The target was a bacterial aminodeoxychorismate/anthranilate synthase component 2.

Target sequence: MIALIDNYDSFTFNVYDYLARQCDVRVFRNTDSLESMKGIGATGIVISPGPSHPAHSLLSLQAIDYFKDKVPVLGICLGMQAIGYYFGKPIRRARSIMHGKVDRMDHYGGTLFDGIDREFQAVRYHSLVVECDDRDLKVCAISRSDGEVMAFEHRSAKVFGLQFHPESYATPDGMRFIKNFLEVCNGNC

Starting minibinder sequence: GKKAEAERIIEELKKDNTPVMEIEEEDGSIYAGFYNKKTGALVEFKYNAETDEIEVEVFDFDKFR

The predicted pose of the binder on its target:
């Protein structure tokens, strides 16, 4: 069972669809209580994209704080920013504001990148980025066009961030990122 | 309005906290986040330009570890 936090974004349905093809998914709205999430026996947490800043993601921040040492946690776009924000990483305007554009990226390994070519393409739909210092949050991918961090993985917890949209039809390896995350969740069963 | 006051409060928060986020929207609303390295608290500041209201919240996650 995956708990999916919906930040009221149109992409959440695509995230749900990709997850639900492979496992049971329970959707929680960002106005739901953390207590309601604790009771379902989730084996992983996914935090959806959203239309606003990570500061508007209270349930997301609470879920990261509670679950980060219990089950794998994945943040997508706004969800990645919420994780970065939780760990005290600077959030700023991206050098290039992207509105549904395919971008070229390099990755440097990491759990979610198994079976992904070193040079890959993914859709960006964001105006904010996380400044990772490569300390507790290992930088896993960088954009070729503007050098922004596109993914990170926590060095000691099963916590992952993807700034790009794996759930977009225009992201070639999109489902593989989701499958790689679910492999981590299955290891917690 | 209260926007100048909001900006002053943000500067005061920077004295004791590390800025994590400072974003101004097109309507003049401000969202700021600060991290207190000593306590681990996340301090969240919001100025809503539509309502002309200021909100400050403190999230002390160390209590939940």
């Amino acid at each position: 069972m995956i708990a999916l936090i919906d930040n009221y974004d149109s992409f959440t349905f695509n995230v749900y669809d990709y997850l639900a093809r492979q496992c049971d998914v329970r959707v929680f709205r960002n106005t739901d209580s953390l207590e309601s999430m604790k009771g379902i026996g989730a084996t992983g947490i996914v935090i959806s994209p959203g239309p606003s800043h990570p500061a508007h993601s209270l349930l997301s921040l609470q879920a990261i704080d509670y679950f980060k040492d219990k089950v794998p946690v994945l943040g997508i776009c706004l969800g990645m920013q919420a994780i970065g924000y939780y760990f005290g990483k600077p959030i700023r305007r991206a050098r290039s504001i992207m509105h549904g554009k395919v971008d070229r990226m390099d990755h440097y390994g990491g759990t979610l990148f198994d079976g992904i070519d070193r040079e890959f393409q993914a859709v960006r739909y964001h105006s904010l980025v996380v400044e990772c210092d490569d300390r507790d949050l290992k930088v896993c991918a960088i954009s070729r066009s503007d050098g922004e961090v596109m993914a990170f993985e926590h060095r000691s917890a099963k916590v992952f961030g993807l700034q790009f949209h794996p759930e977009s039809y225009a992201t070639p390896d999109g489902m593989r990122f989701i499958k790689n995350f679910l492999e981590v969740c299955n290891g917690n069963c | 309005g209260k926007k100048a006051e909001a900006e002053r409060i943000i500067e005061e928060l920077k004295k004791d906290n590390t800025p994590v986020m400072e974003i101004e929207e097109e309507d003049g609303s401000i969202y700021a986040g600060f991290y207190n390295k000593k306590t681990g608290a996340l301090v969240e500041f919001k100025y809503n330009a539509e309502t002309d209201e200021i909100e400050v919240e403190v999230f002390d996650f160390d209590k939940f570890r």

All the structures and binding effects described here were predicted by computation, and none was measured in a laboratory.

The first design carried Leu42Lys/Phe61Tyr/Arg65Glu, and it ranked lower than the starting binder, which remained the reference, meaning the best design so far. The mutations put a positive charge on the binder's third strand, added a hydroxyl to a ring in its C-terminal loop and reversed the charge of its end side chain. Neither binder could be placed reliably on the target, so contacts could not explain the difference.

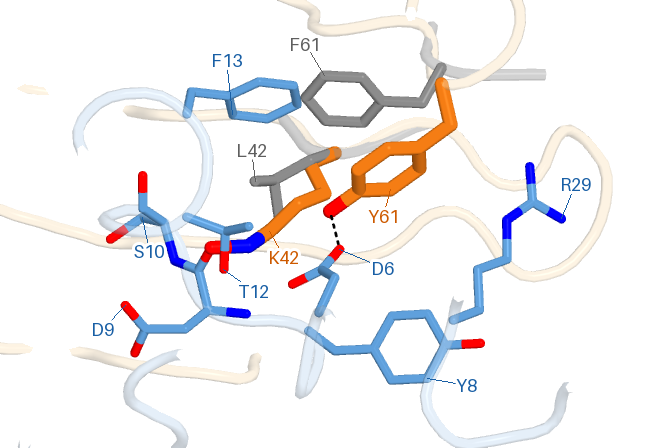
Overlay of Phe61Tyr and Leu42Lys near target Tyr8, Asp9 and Phe13, with old side chains in gray, new ones in orange and target residues in blue. In every panel, a dashed line is a polar contact in that particular model; a bond that most other predictions lack is treated as absent in the text.

Val20Lys/Phe61Leu also ranked below the start. A small hydrophobic side chain on the first strand became long and charged, and the loop lost an aromatic ring. Once again there was no dependable model of the complex in which to look for a cause.

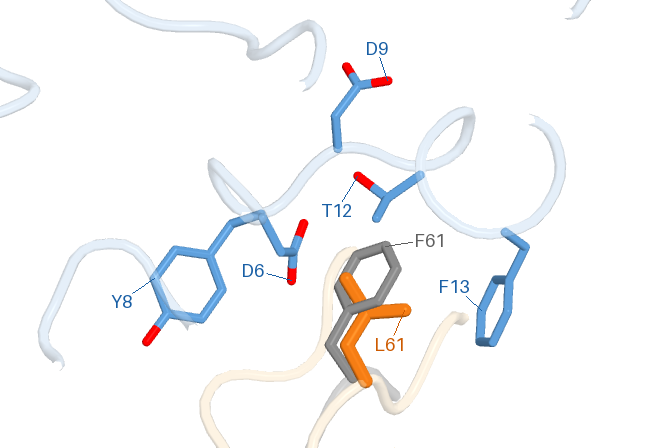
Phe61Leu in an overlay, with target Asp6, Tyr8, Asp9, Thr12 and Phe13.

With Phe61Trp/Phe64Glu/Arg65Ile, the binder again ranked lower. All three mutations lay in the C-terminal loop, where they enlarged one ring, exchanged another for an acid and removed a positive charge. The binding mode stayed uncertain, and the start was kept.

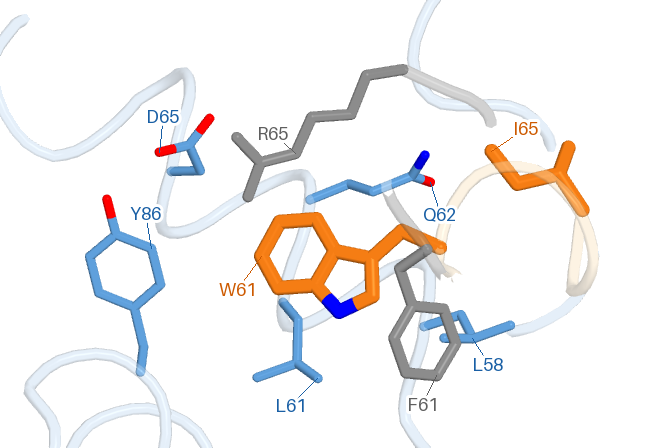
Phe61Trp and Arg65Ile overlaid beside target Leu58, Leu61, Gln62, Asp65 and Tyr86.

The next design, Val20Leu/Tyr35Arg, ranked higher and became the reference. The binder now took up a well-defined position. Its Leu20, on the first strand, rested against target Tyr85 and Gly88 and made a backbone-to-backbone hydrogen bond with target Ile91. Its Arg35, on the second strand, hydrogen-bonded to the backbone of target Tyr86.

Leucine reaches farther than valine, and arginine carries hydrogen-bond donors on a long, flexible arm, so each plausibly suited its site. Because they arrived together, this comparison could not divide the credit between them.

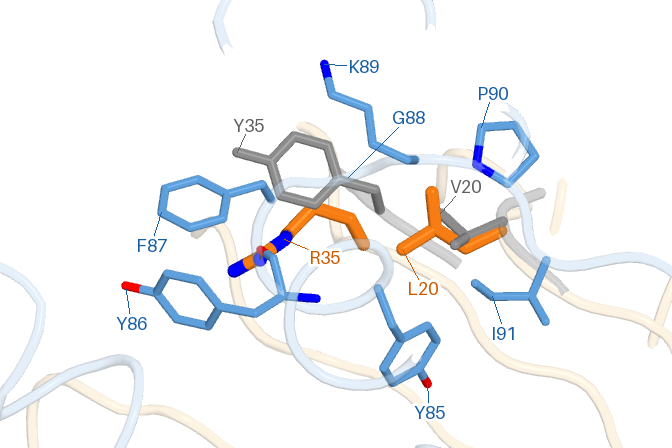
Val20Leu and Tyr35Arg with the target segment from Tyr85 to Ile91.

Built on that reference, Leu20Tyr/Arg35Phe/Glu44Tyr ranked far lower, and its placement on the target was uncertain. Phenylalanine had no side-chain donor to offer the backbone of target Tyr86, and tyrosine may have been too bulky for the spot beside target Tyr85 and Gly88. Binder Glu44, on the third strand, had lain against target Ala55 and hydrogen-bonded to Tyr85. Any of the three new rings could have contributed to the fall.

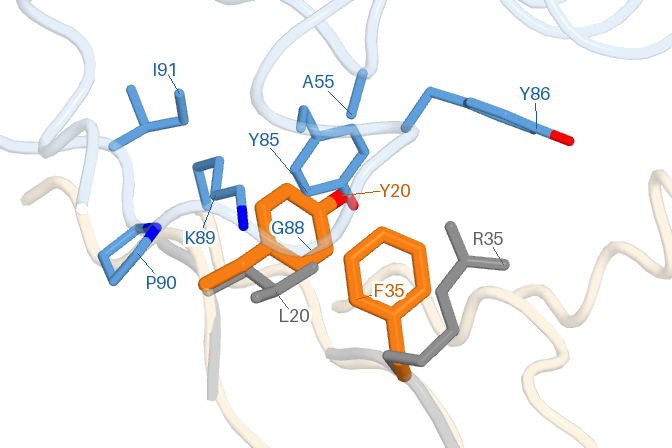
Superimposed view of Leu20Tyr and Arg35Phe, with target Tyr85, Tyr86, Gly88 and Ile91.

Glu25Lys/Phe61Leu likewise ranked far below the reference. Binder Glu25, on the first strand, had formed a salt bridge with target Arg93, while binder Phe61 had nestled against target Leu61, Gln62, Asp65 and Tyr86. The mutant had no clear binding mode. Lysine would be expected to repel the arginine, and leucine to cover less of that helical surface, though the two effects were not separated.

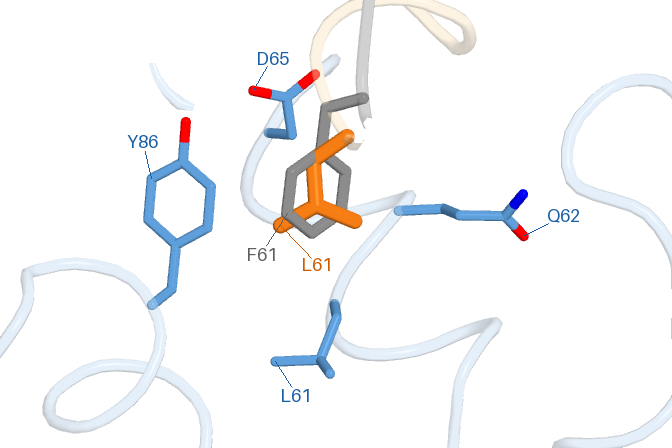
Phe61Leu overlaid among target Leu61, Gln62, Asp65 and Tyr86.

For Met21Phe/Glu22Trp/Phe34Leu, the result was a lower rank. In the reference, binder Met21 had fitted against target His53, Pro54 and Ile91, whereas binder Glu22 only grazed Ile91 and binder Phe34 only grazed target Tyr85. The new complex could not be modelled with confidence. Perhaps a rigid ring fitted less well than flexible methionine, or perhaps the mutations disturbed the binder's own first and second strands.

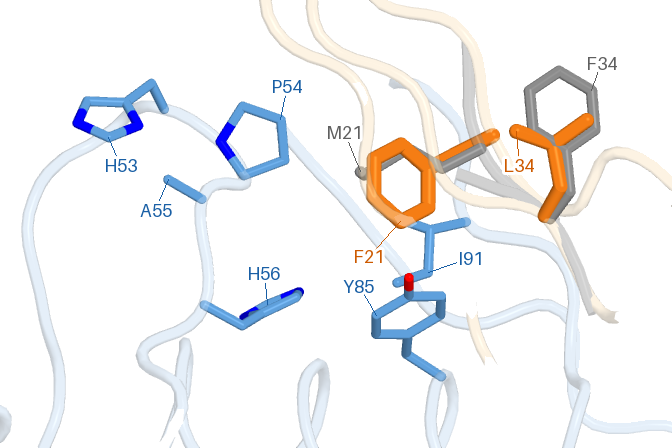
Met21Phe and Phe34Leu near target His53, Pro54, Tyr85 and Ile91.

Leu20Ile/Tyr31Phe/Phe61Ile ranked far lower, conservative as the mutations looked, and left the binder without a settled position. Isoleucine moved the branch point of residue 20 toward the backbone, which may have spoiled its fit against target Tyr85 and Gly88. Binder Tyr31, which had leaned on target His53 from the second strand, lost its hydroxyl, and residue 61 lost the ring that had met the target's helices. No single mutation could be blamed.

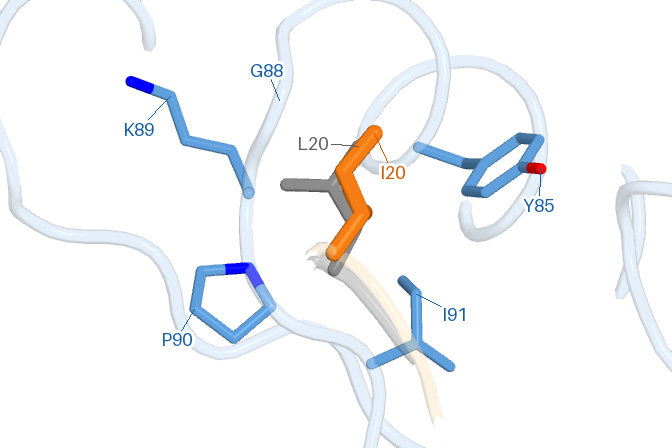
Leu20Ile beside target Tyr85, Gly88, Lys89, Pro90 and Ile91.

The single mutation Glu44Pro ranked far higher and was carried forward in the new reference. The glutamate's hydrogen bond to target Tyr85 disappeared, and the proline made only glancing contact with target Ala55, His56 and Tyr85. The gains appeared on the binder's first strand: Met21 now reached target Ala55, Ile23 settled against target His53, and Glu25 hydrogen-bonded to the same histidine.

One reading is that a compact, uncharged residue on the third strand let the sheet seat itself better, while avoiding the cost of stripping water from a carboxylate. A side chain could thus make a hydrogen bond and still be the poorer choice for its position.

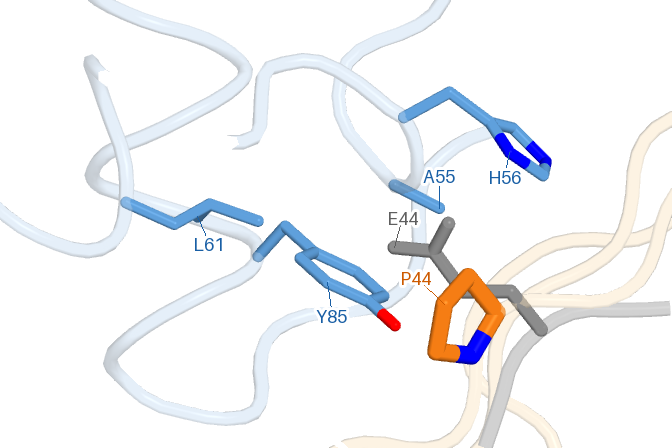
Glu44Pro with target Ala55, His56, Leu61 and Tyr85.

Against this proline-bearing reference, Phe34Trp/Arg35Ile/Arg65Asp ranked far lower. No reliable complex emerged, but the old contacts suggested reasons. Isoleucine could not replace the hydrogen bond from binder Arg35 to the backbone of target Tyr86. Binder Arg65 had formed a salt bridge with target Asp65, albeit close to the like charge of target Lys68, and aspartate reversed both relationships. Binder residue 34, which had only brushed target Tyr85, also grew larger.

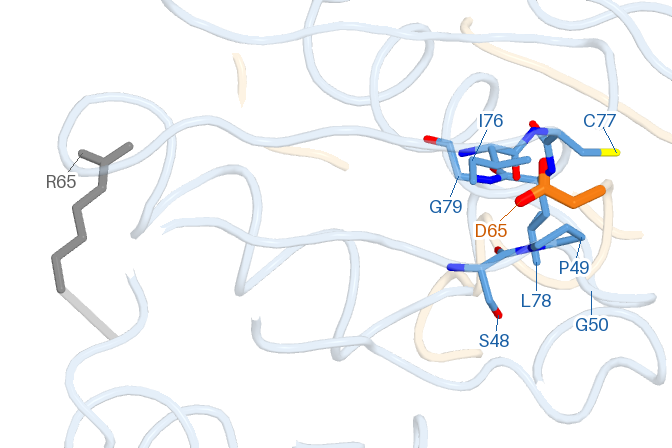
Arg65Asp in an overlay, with target Ser48 to Gly50 and Ile76 to Gly79.

Ile23Glu, on its own, ranked lower. From the first strand, the isoleucine had contacted target His53, Arg92, Arg93 and Leu128. Glutamate kept the Leu128 contact and formed a salt bridge with Arg93, but binder Glu25 lost its own bridge to that arginine. The design therefore seemed to have merely moved a salt bridge while giving up packing, and closer contact between binder Pro44 and target His56 did not make up for it.

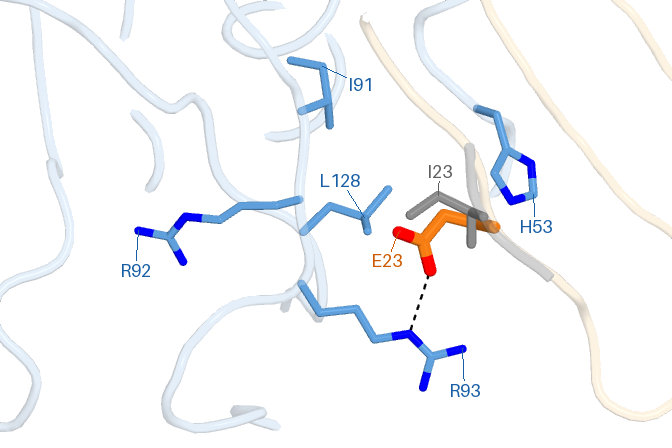
Ile23Glu among target His53, Ile91, Arg92, Arg93 and Leu128.

Arg35Tyr, which restored the starting residue, ranked far below the reference. The binder no longer had a well-defined place on the target, even with Leu20 and Pro44 present. This comparison isolated position 35 and showed that the arginine mattered in its own right. Tyrosine can donate a hydrogen bond too, but its stiff ring presumably could not present a donor to the backbone of target Tyr86 as arginine had.

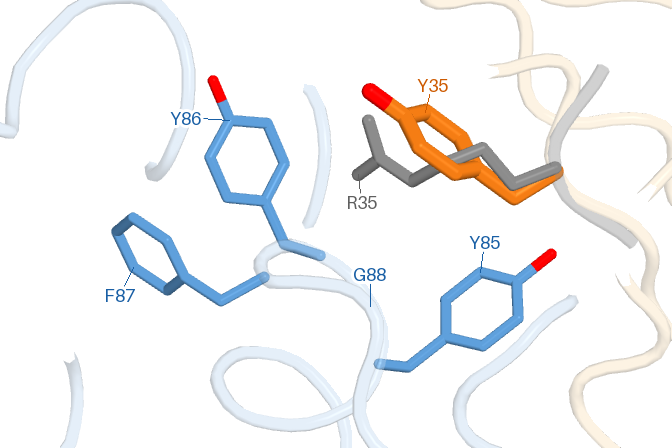
Arg35Tyr superimposed next to target Tyr85, Tyr86, Phe87 and Gly88.

The pair Tyr31Asp/Phe45Leu ranked lower. Like the tyrosine before it, binder Asp31 lay against target His53 and His56, and it added hydrogen bonds to both. Binder Pro44 also gained contact with target Ala55. However, the backbone hydrogen bonds from binder residues 32 and 45 to His56 vanished, leaving Leu45 on the third strand scarcely in touch with it, and binder Ile23 slipped off His53. The new polar contacts apparently did not repay those losses.

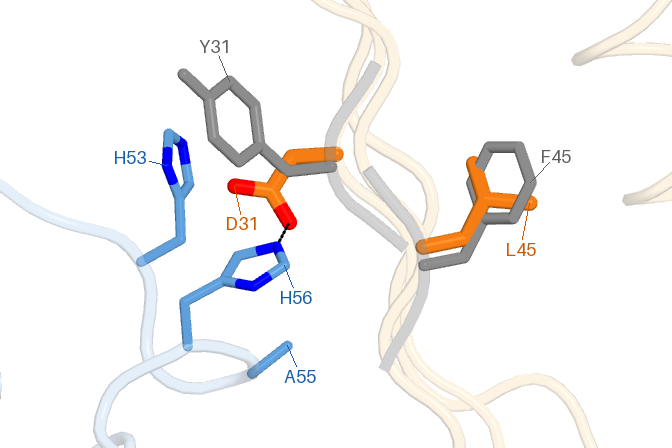
Tyr31Asp and Phe45Leu with target His53, Ala55 and His56.

Glu25Tyr/Phe34Leu/Phe61Arg ranked far lower and gave no trustworthy complex. Binder Glu25 had engaged both target His53 and Arg93, and a neutral tyrosine could not keep the salt bridge. Arginine at binder position 61 brought a charge to where a ring had covered target Leu61 and Tyr86, and any attraction to nearby target Asp65 failed to rescue the design. Binder Phe34 had hardly met the target, so its part was unclear.

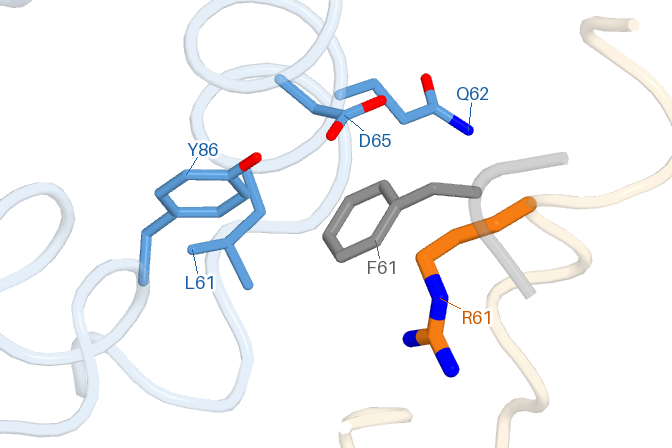
Overlay of Phe61Arg with target Leu61, Gln62, Asp65 and Tyr86.

Glu24Gly/Glu25His/Arg35Ser also fell far in rank, with its binding mode unresolved. Binder Glu24 had hydrogen-bonded to target Arg93 through its backbone, which glycine could still do in principle, although it may have loosened the first strand. Histidine removed the negative charge facing Arg93, and serine was probably too short to reach the backbone of target Tyr86.

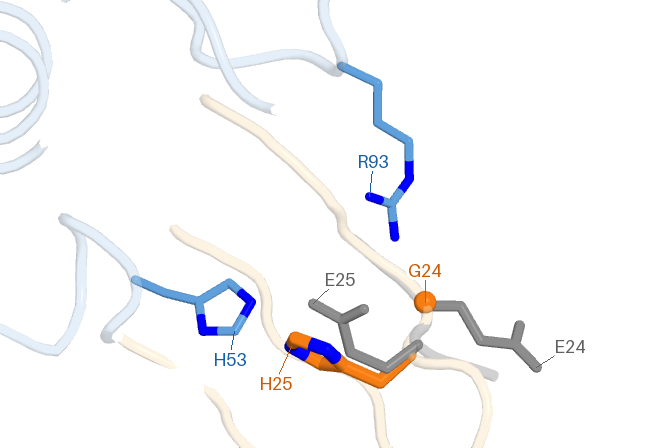
Glu25His and Glu24Gly overlaid near target His53 and Arg93.

Tyr31His/Phe64Leu ranked about level with the reference, which was retained. Binder His31 kept a ring against target His53 and His56 and added a hydrogen bond to the latter. Meanwhile, binder Ala32 and Phe45 lost their backbone bonds to His56, and binder Glu25 lost its packing against His53. In the loop, Phe64 had rested on target Gln62 and made a backbone hydrogen bond to target Lys38, whereas Leu64 only skimmed Gln62. These changes either mattered little or offset one another.

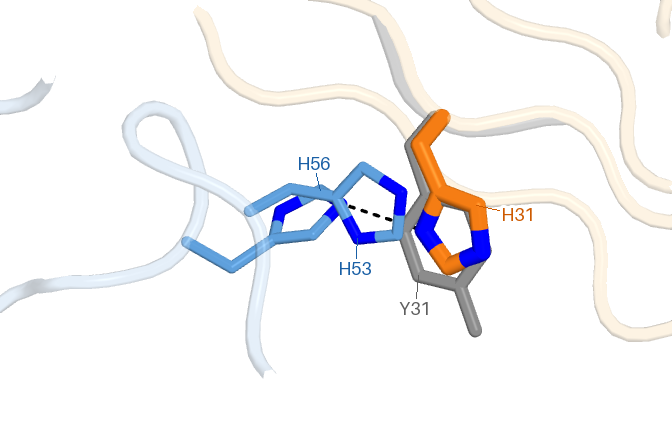
Tyr31His beside target His53 and His56.

Leu42Phe/Phe59Ile/Phe64Leu ranked higher and became the reference. On the third strand, Leu42 had contacted target Tyr85 alone, while Phe42 spanned both Tyr85 and Tyr86. The other mutations reduced contact. On the fourth strand, Phe59 had lain against target Leu61 and Gln62, but Ile59 just brushed target Leu58, and binder Leu64 made no lasting contact. The broader aromatic packing at position 42 was a plausible source of the gain, although no design tested it alone.

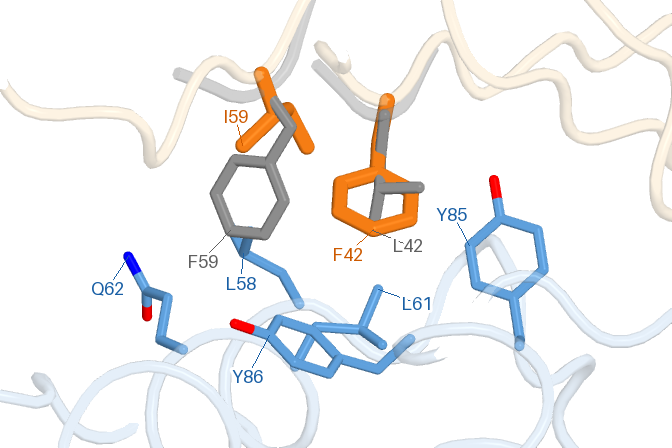
Leu42Phe and Phe59Ile with target Leu58, Leu61, Gln62, Tyr85 and Tyr86.

That design was the best overall. It carried Val20Leu/Tyr35Arg/Leu42Phe/Glu44Pro/Phe59Ile/Phe64Leu, ranked far higher than the start and had a confidently predicted interface.

Final sequence: GKKAEAERIIEELKKDNTPLMEIEEEDGSIYAGFRNKKTGAFVPFKYNAETDEIEVEVIDFDKLR

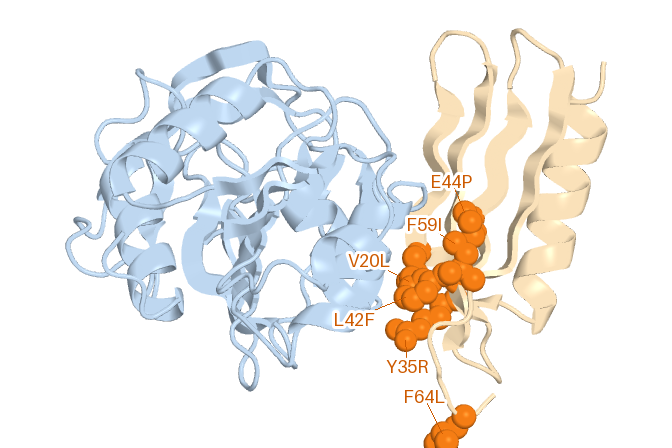
The whole final complex, with the target in pale blue, the binder in pale orange and side chains that differ from the start as orange spheres.

So what did this target want from a binder? The clearest preferences came from single mutations. The predictions favored arginine at binder position 35, reaching the backbone of target Tyr86, and compact proline over glutamate at 44. At 23 they favored hydrophobic isoleucine over an acid, against target His53, Arg92, Arg93 and Leu128.

With less certainty, since these mutations came in groups, they favored leucine at binder position 20 beside target Tyr85 and Gly88, flexible methionine at 21, and glutamate at 25 for target Arg93 and His53. They also favored rings at 31 against target His53 and His56, at 42 across target Tyr85 and Tyr86, and at 61 on the target's helices. Backbone hydrogen bonds from binder residues 20, 24, 32, 34 and 45 completed the modelled interface.

The predictions disfavored designs that replaced binder Arg35 or Phe61, removed the negative charge at 25, or gained a polar contact at the expense of existing packing.